Mutating a nanobody against an archaeal response regulator

The target is a two-component system response regulator from a Thermoplasmatota archaeon, or possibly one domain of it: MKKIIAVDDELDLLFTIKKVIEYSNDDYKVTTIDSGKKLFQQLKKETPDLILLDIMMPVENGWEIHKKIKSTPEWSRIPIIFISSVVDDTSKRTAREMGDDYLEKPFTFDDLNTKIKNVLNKIK

The starting binder is a 123-residue nanobody, numbered sequentially rather than by an antibody scheme: QVKLEESGGGSVQAGGSLRLSCAASGHLGGYYAMGWFRQVPGKEREGVARIRGGDGGTWYADSVRDRFTISQDNAKNTVYLQMNSLKLEDTAIYYCTLLNLPNGRVTPDNVVWGQGTQVTVSS

A model of the two together, with the target as the first chain:
Amino acid sequence: MKKIIAVDDELDLLFTIKKVIEYSNDDYKVTTIDSGKKLFQQLKKETPDLILLDIMMPVENGWEIHKKIKSTPEWSRIPIIFISSVVDDTSKRTAREMGDDYLEKPFTFDDLNTKIKNVLNKIK
Amino acid sequence: QVKLEESGGGSVQAGGSLRLSCAASGHLGGYYAMGWFRQVPGKEREGVARIRGGDGGTWYADSVRDRFTISQDNAKNTVYLQMNSLKLEDTAIYYCTLLNLPNGRVTPDNVVWGQGTQVTVSS
């Protein structure tokens, strides 16, 4: 069972992402989370194999969340795929420098699936 | 836009059977799945069963495995949920759901919900 956390403040999109990922592989389990606060509460309970992290969120954006995760030794190795409505060259460079990936909204199932498989296959 | 037409449901005594139907009208893409969620008032919706449109792969919640069977008639874009050996705890509103990716894009609109069908199991 591979455990994936998806973080986004758009609840209907989160539900769609969960269903699409779990459709592709019955061994995937997606937990949907709509805020940084709830994400950190979940990370204290259980470490996922992958986080899909929206950048543009109210209160605490995805870059702020990412910094907190990477600065915490228990969580710093968790792979992250950023999700963004706009991906400029600076954001792409930042993600690559941290060893993480990104996915630009709107995205296809095939692109999402390929990035997830690439990350999860490298772990094993 | 794809619409869901639900039918079946109603009241039955424990140990009895019911069959739910859900027909999708409109265009279904290469990636689609249909199934049911159920909701007891005051509780969160929970998945019951799902069947993939392409390969017919099924999934069942543990609470209904071996009692419920999901099947499809691709010619009618219809799925059926055969519910056998019904228990009091199966009482809920059952919502047909469709996951449909007609252009492969992941959007909030890819999941379609039916209006809901009451199932009541009595002792």

The site combines a target helix, bearing Phe15, Thr16, Lys19, Val20 and Tyr23, with nearby Asp26 and the stretch around Phe107 and Phe109. The nanobody covers it mainly with CDR3, its third binding loop. All structures and effects on binding here are computational predictions, not measurements. Each mutant is made from the running best and compared with it.

1. In CDR3, Val106 rests against target Val20, Phe107 and Phe109, and its backbone hydrogen-bonds to that of Phe107. Which way does V106E shift affinity? Sharply downward, by prediction. No reliable pose emerges, probably because burying a charge among hydrophobic side chains is costly.

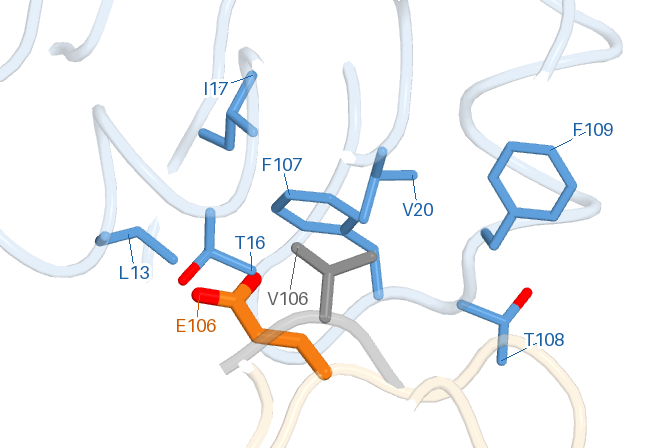
V106E is overlaid on the earlier pose, with the old side chain gray, the new one orange, and target residues including Val20, Phe107 and Phe109 blue. Throughout, dashed lines are the polar contacts of just the one model drawn; some don't hold up in repeat predictions, and the text doesn't count them.

2. V106L enlarges the same valine, while P108M replaces a CDR3 proline lying against target Asp12 and Leu13. Is the pair positive, negative or null for affinity? Strongly negative, most likely. The binder cannot be placed with confidence. Leucine may crowd the site, or the loop may need proline's rigidity.

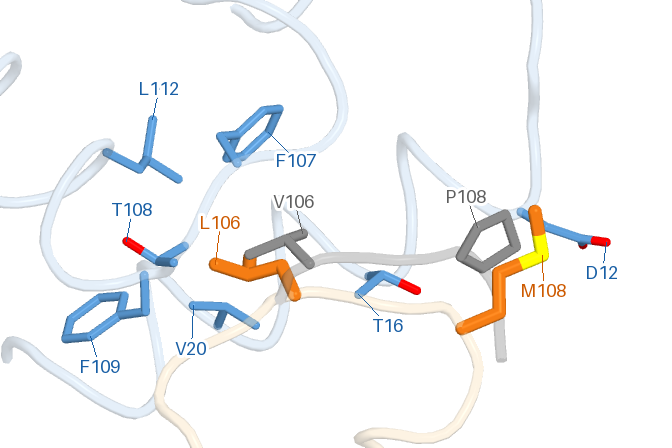
V106L and P108M are shown with target Asp12, Val20, Phe107 and Phe109.

3. Binder Leu101 shares target Val20 and Phe109 with Val106. Is L101T plus V106W a gain, a loss or a wash? A large predicted loss, with no dependable pose. Threonine offers less hydrophobic surface and tryptophan may be too bulky, so either could be responsible.

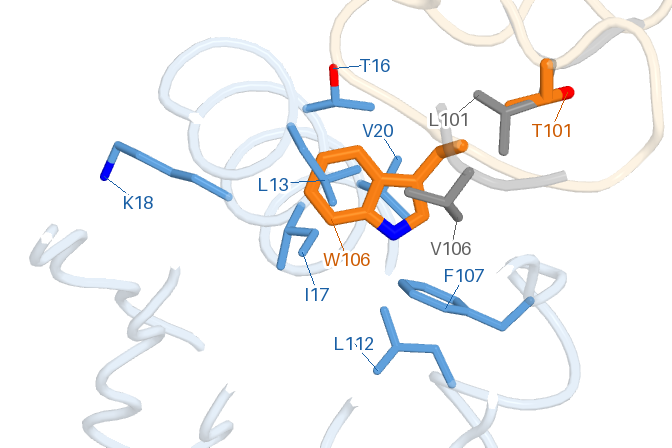
L101T and V106W are overlaid on the earlier pose near target Ile17, Val20 and Phe107.

4. Asn110 in CDR3 leans on target Thr16. Is N110M tolerated without loss of affinity? No, predicted affinity falls steeply. The pose is uncertain, so contacts cannot explain why, though a short polar side chain may suit this spot better.

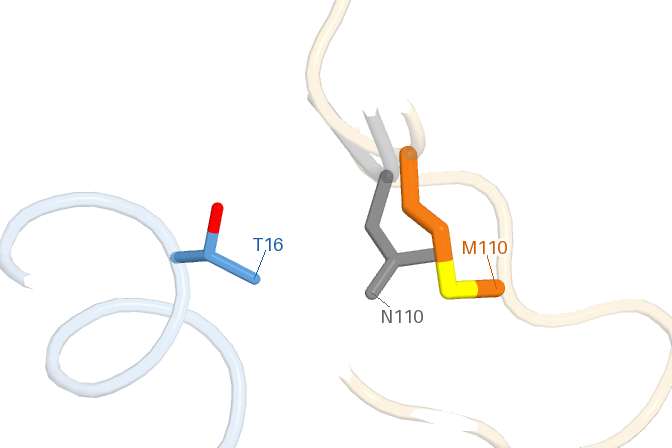
N110M is shown beside target Thr16.

5. L101Y puts an aromatic ring where the binder's leucine meets target Val20 and Phe109. Does this mutant gain or lose affinity? It is predicted to lose a great deal. No convincing complex forms, perhaps because tyrosine is too large for the space.

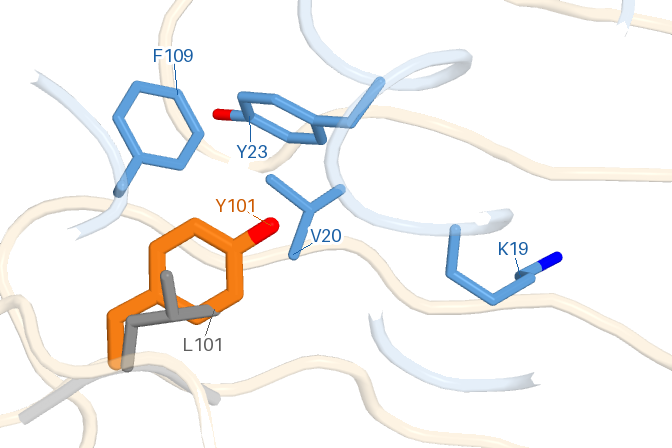
L101Y is shown with target Val20, Tyr23 and Phe109.

6. Y32L changes a CDR1 residue that only grazes target Tyr23, and V106P replaces the valine paired with target Phe107. Where does affinity move? Far downward, in the prediction, and the pose is unresolved. Proline cannot donate a backbone hydrogen bond, which could disrupt that pairing, although Y32L may contribute.

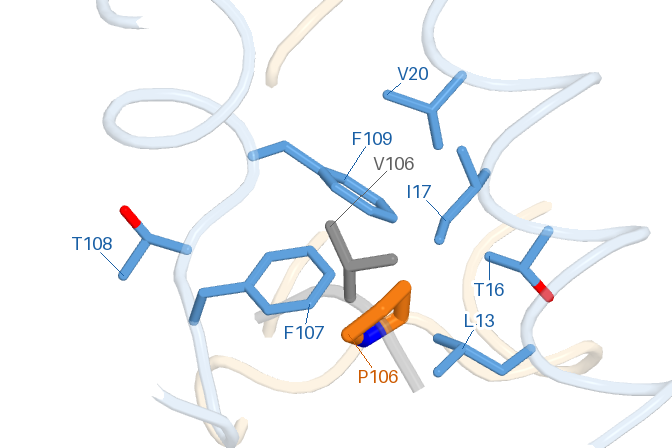
V106P is shown among target Val20, Phe107 and Phe109.

7. Leu99 in CDR3 nestles against target Lys19, Val20 and Tyr23. How does L99F rate for affinity? Very negative, by computation. The binder finds no trustworthy position, suggesting that a rigid ring fits this part of the helix less well than a branched chain.

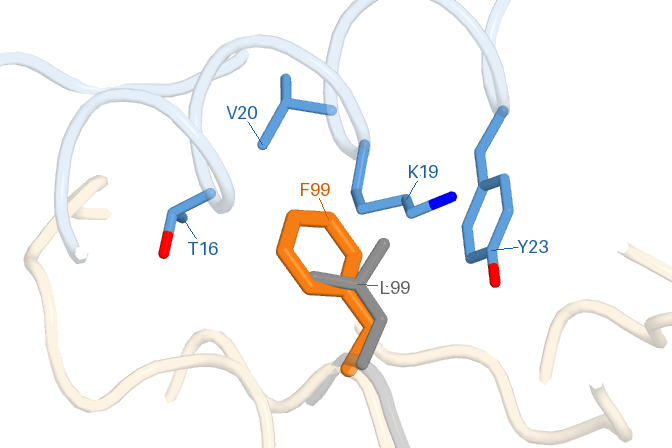
L99F is shown facing target Lys19, Val20 and Tyr23.

8. Tyr31 in CDR1 touches target Phe109 and hydrogen-bonds to target Asp110. With Y31I added to L99F on the helix, is the result a gain, a loss or a wash? A predicted loss, though milder than with L99F alone. Without a reliable pose, the difference goes unexplained. The starting design remains the running best.

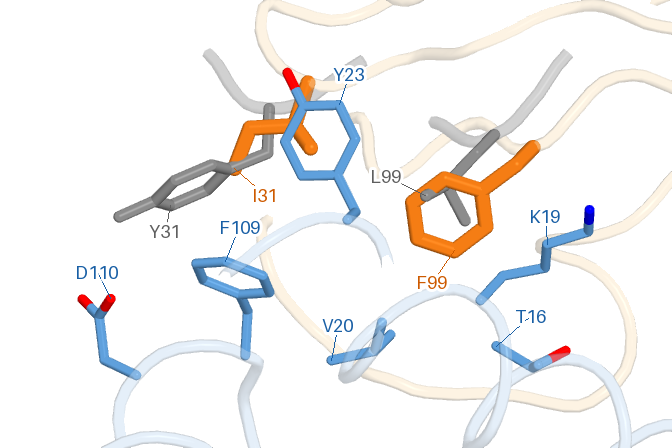
Y31I and L99F are shown with target Val20, Tyr23, Phe109 and Asp110.

9. Y31W enlarges that same tyrosine, while G57K replaces a CDR2 glycine with no lasting target contact. Is the pair tolerated? Yes, and predicted affinity even improves, making this the running best. Trp31 gives up the tyrosine's partners to lie against target Tyr23 and Ser24, and Lys57 forms a salt bridge with target Asp26. Binder Val111 loses touch with target Thr16. The broader ring, the added charge pairing or both could account for the gain.

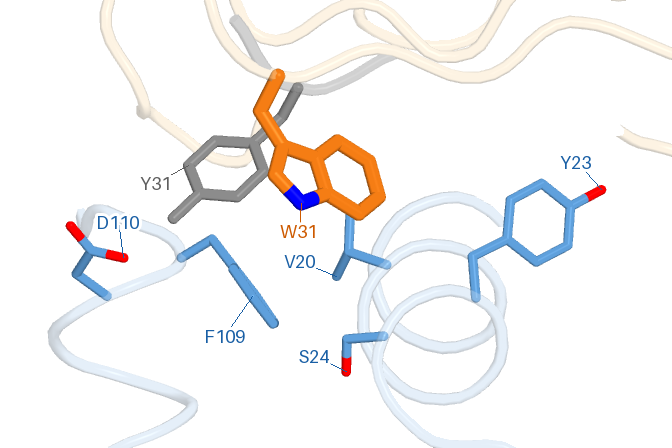
Y31W is shown with target Tyr23, Ser24, Phe109 and Asp110.

10. In CDR3, Arg105 only brushes target Phe107 and Thr108, and the backbone of binder Thr107 hydrogen-bonds to target Thr16. Does a mutant with R105Y and T107L gain or lose affinity? It is predicted to gain, and both mutations join the running best. Tyr105 spreads across target Pro106, Phe107 and Thr108, while Leu107 keeps the backbone bond. The ring's fuller contact is a plausible cause, but leucine's share cannot be separated out.

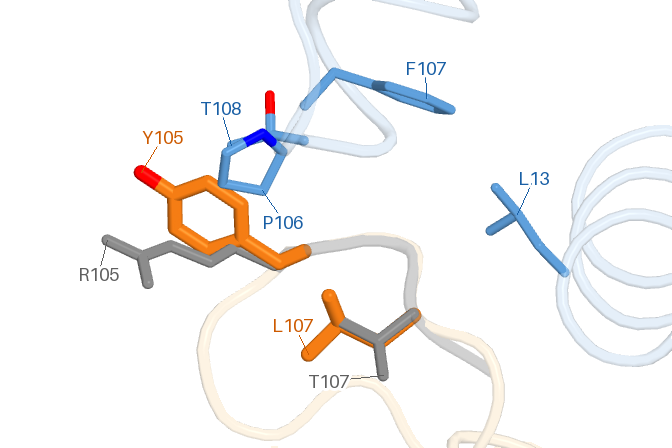
R105Y and T107L are shown with target Leu13, Pro106, Phe107 and Thr108.

11. L99M puts an unbranched chain where the binder's leucine meets target Lys19, Val20 and Tyr23. Which way does affinity go? Downward, by prediction. Met99 keeps those partners and adds target Thr16, but binder Trp31 loses target Ser24. Methionine's flexibility and different shape may cost more than its reach earns.

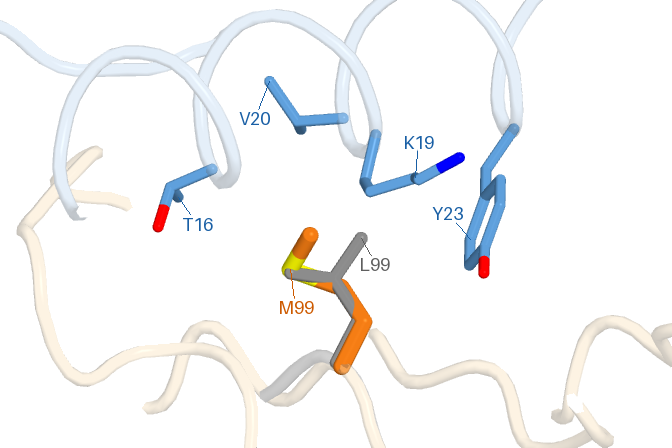
L99M is shown against target Thr16, Lys19, Val20 and Tyr23.

12. L99F replaces that leucine again, while L107N changes the residue whose backbone bonds to target Thr16. Is this positive, negative or null? Strongly negative for predicted affinity. Asn107 retains the bond. Phe99 still meets target Lys19 and Tyr23 but trades Val20 for Phe15, and binder Arg50 loses its salt bridge to target Asp26. A poorly fitting ring would agree with the earlier L99F mutants, though asparagine may also hurt.

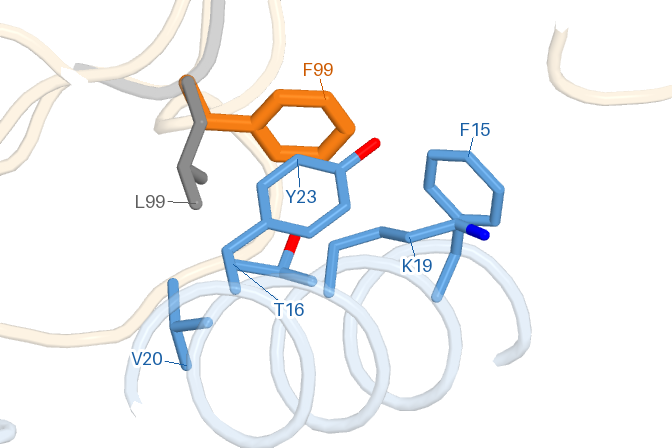
L99F is shown with target Phe15, Lys19, Val20 and Tyr23.

13. Val111 in CDR3 now contacts only target Phe15. Is V111F a gain, a loss or a wash? A large predicted gain, and it becomes the running best. Phe111 keeps Phe15 and extends to target Lys19 and Tyr23. This mutation comes alone, so the credit is its own. The ring probably covers aromatic surface and the hydrocarbon part of the lysine that valine cannot reach.

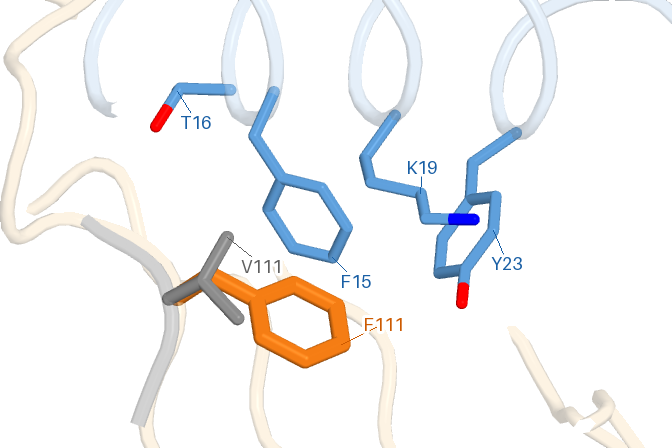
V111F is shown beside target Phe15, Lys19 and Tyr23.

14. Binder Tyr105 covers target Pro106, Phe107 and Thr108, and the backbone of Leu107 bonds to target Thr16. Are Y105W and L107S tolerated together? No, computed affinity drops. Both new residues keep those contacts, but binder Val106, between them, loses target Ile17 and Val20. Either mutation may shift the loop enough to loosen the valine's fit.

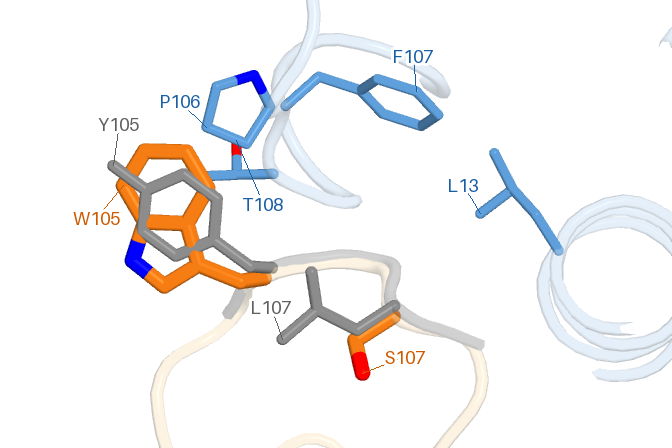
Y105W and L107S are shown with target Leu13, Pro106, Phe107 and Thr108.

15. Binder Leu99 and Phe111 both press on target Lys19 and Tyr23, also reaching Val20 and Phe15 respectively. Does a mutant with L99G and F111P gain or lose affinity? It is predicted to lose heavily, and no credible pose remains. Stripping so much side chain from the helix contact is the likely cause, and both mutations may also alter the loop's backbone.

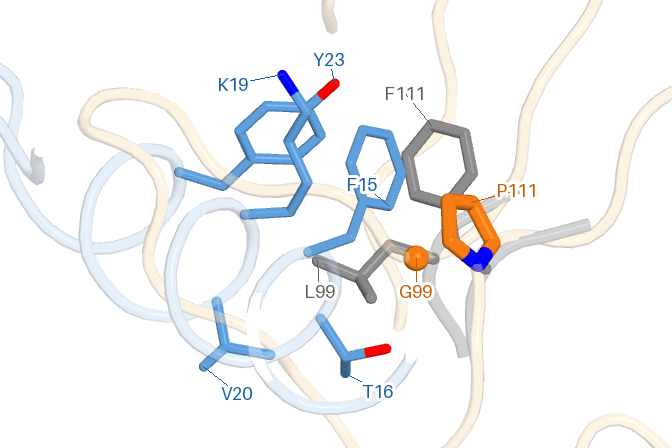
L99G and F111P are overlaid on the earlier pose near target Phe15, Lys19, Val20 and Tyr23.

The best design overall is mutant 13, which carries Y31W, G57K, R105Y, T107L and V111F. Its interface is confidently modelled, and it is predicted to bind far better than the start.

Its sequence is: QVKLEESGGGSVQAGGSLRLSCAASGHLGGWYAMGWFRQVPGKEREGVARIRGGDGKTWYADSVRDRFTISQDNAKNTVYLQMNSLKLEDTAIYYCTLLNLPNGYVLPDNFVWGQGTQVTVSS

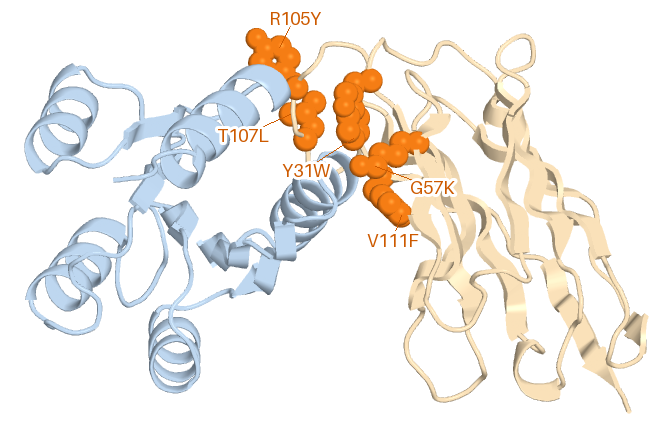
The final complex is shown with the target pale blue, the binder pale orange and the side chains that differ from the start as orange spheres.

The predictions favor a closely fitted, largely hydrophobic CDR3 against this target. Leu99, Leu101 and Val106 supply branched aliphatic side chains around target Val20, while the backbones of binder Gly104 and Val106 pair with target Phe109 and Phe107. The clearest place for an aromatic ring is binder position 111, spanning target Phe15, Lys19 and Tyr23.

Around that core, they favor binder Trp31 by target Tyr23 together with a positive Lys57 by target Asp26, and binder Tyr105 on the target's loop together with a hydrophobic Leu107, each supported only as a pair. They also favor keeping the binder's small polar Asn110 and, less certainly, Pro108. They argue against rings at binder positions 99 and 101, methionine at 99 or 110, negative charge at 106, and shrinking 99 and 111 together. Extra bulk or proline at 106 also looks risky, though these appear only alongside other mutations.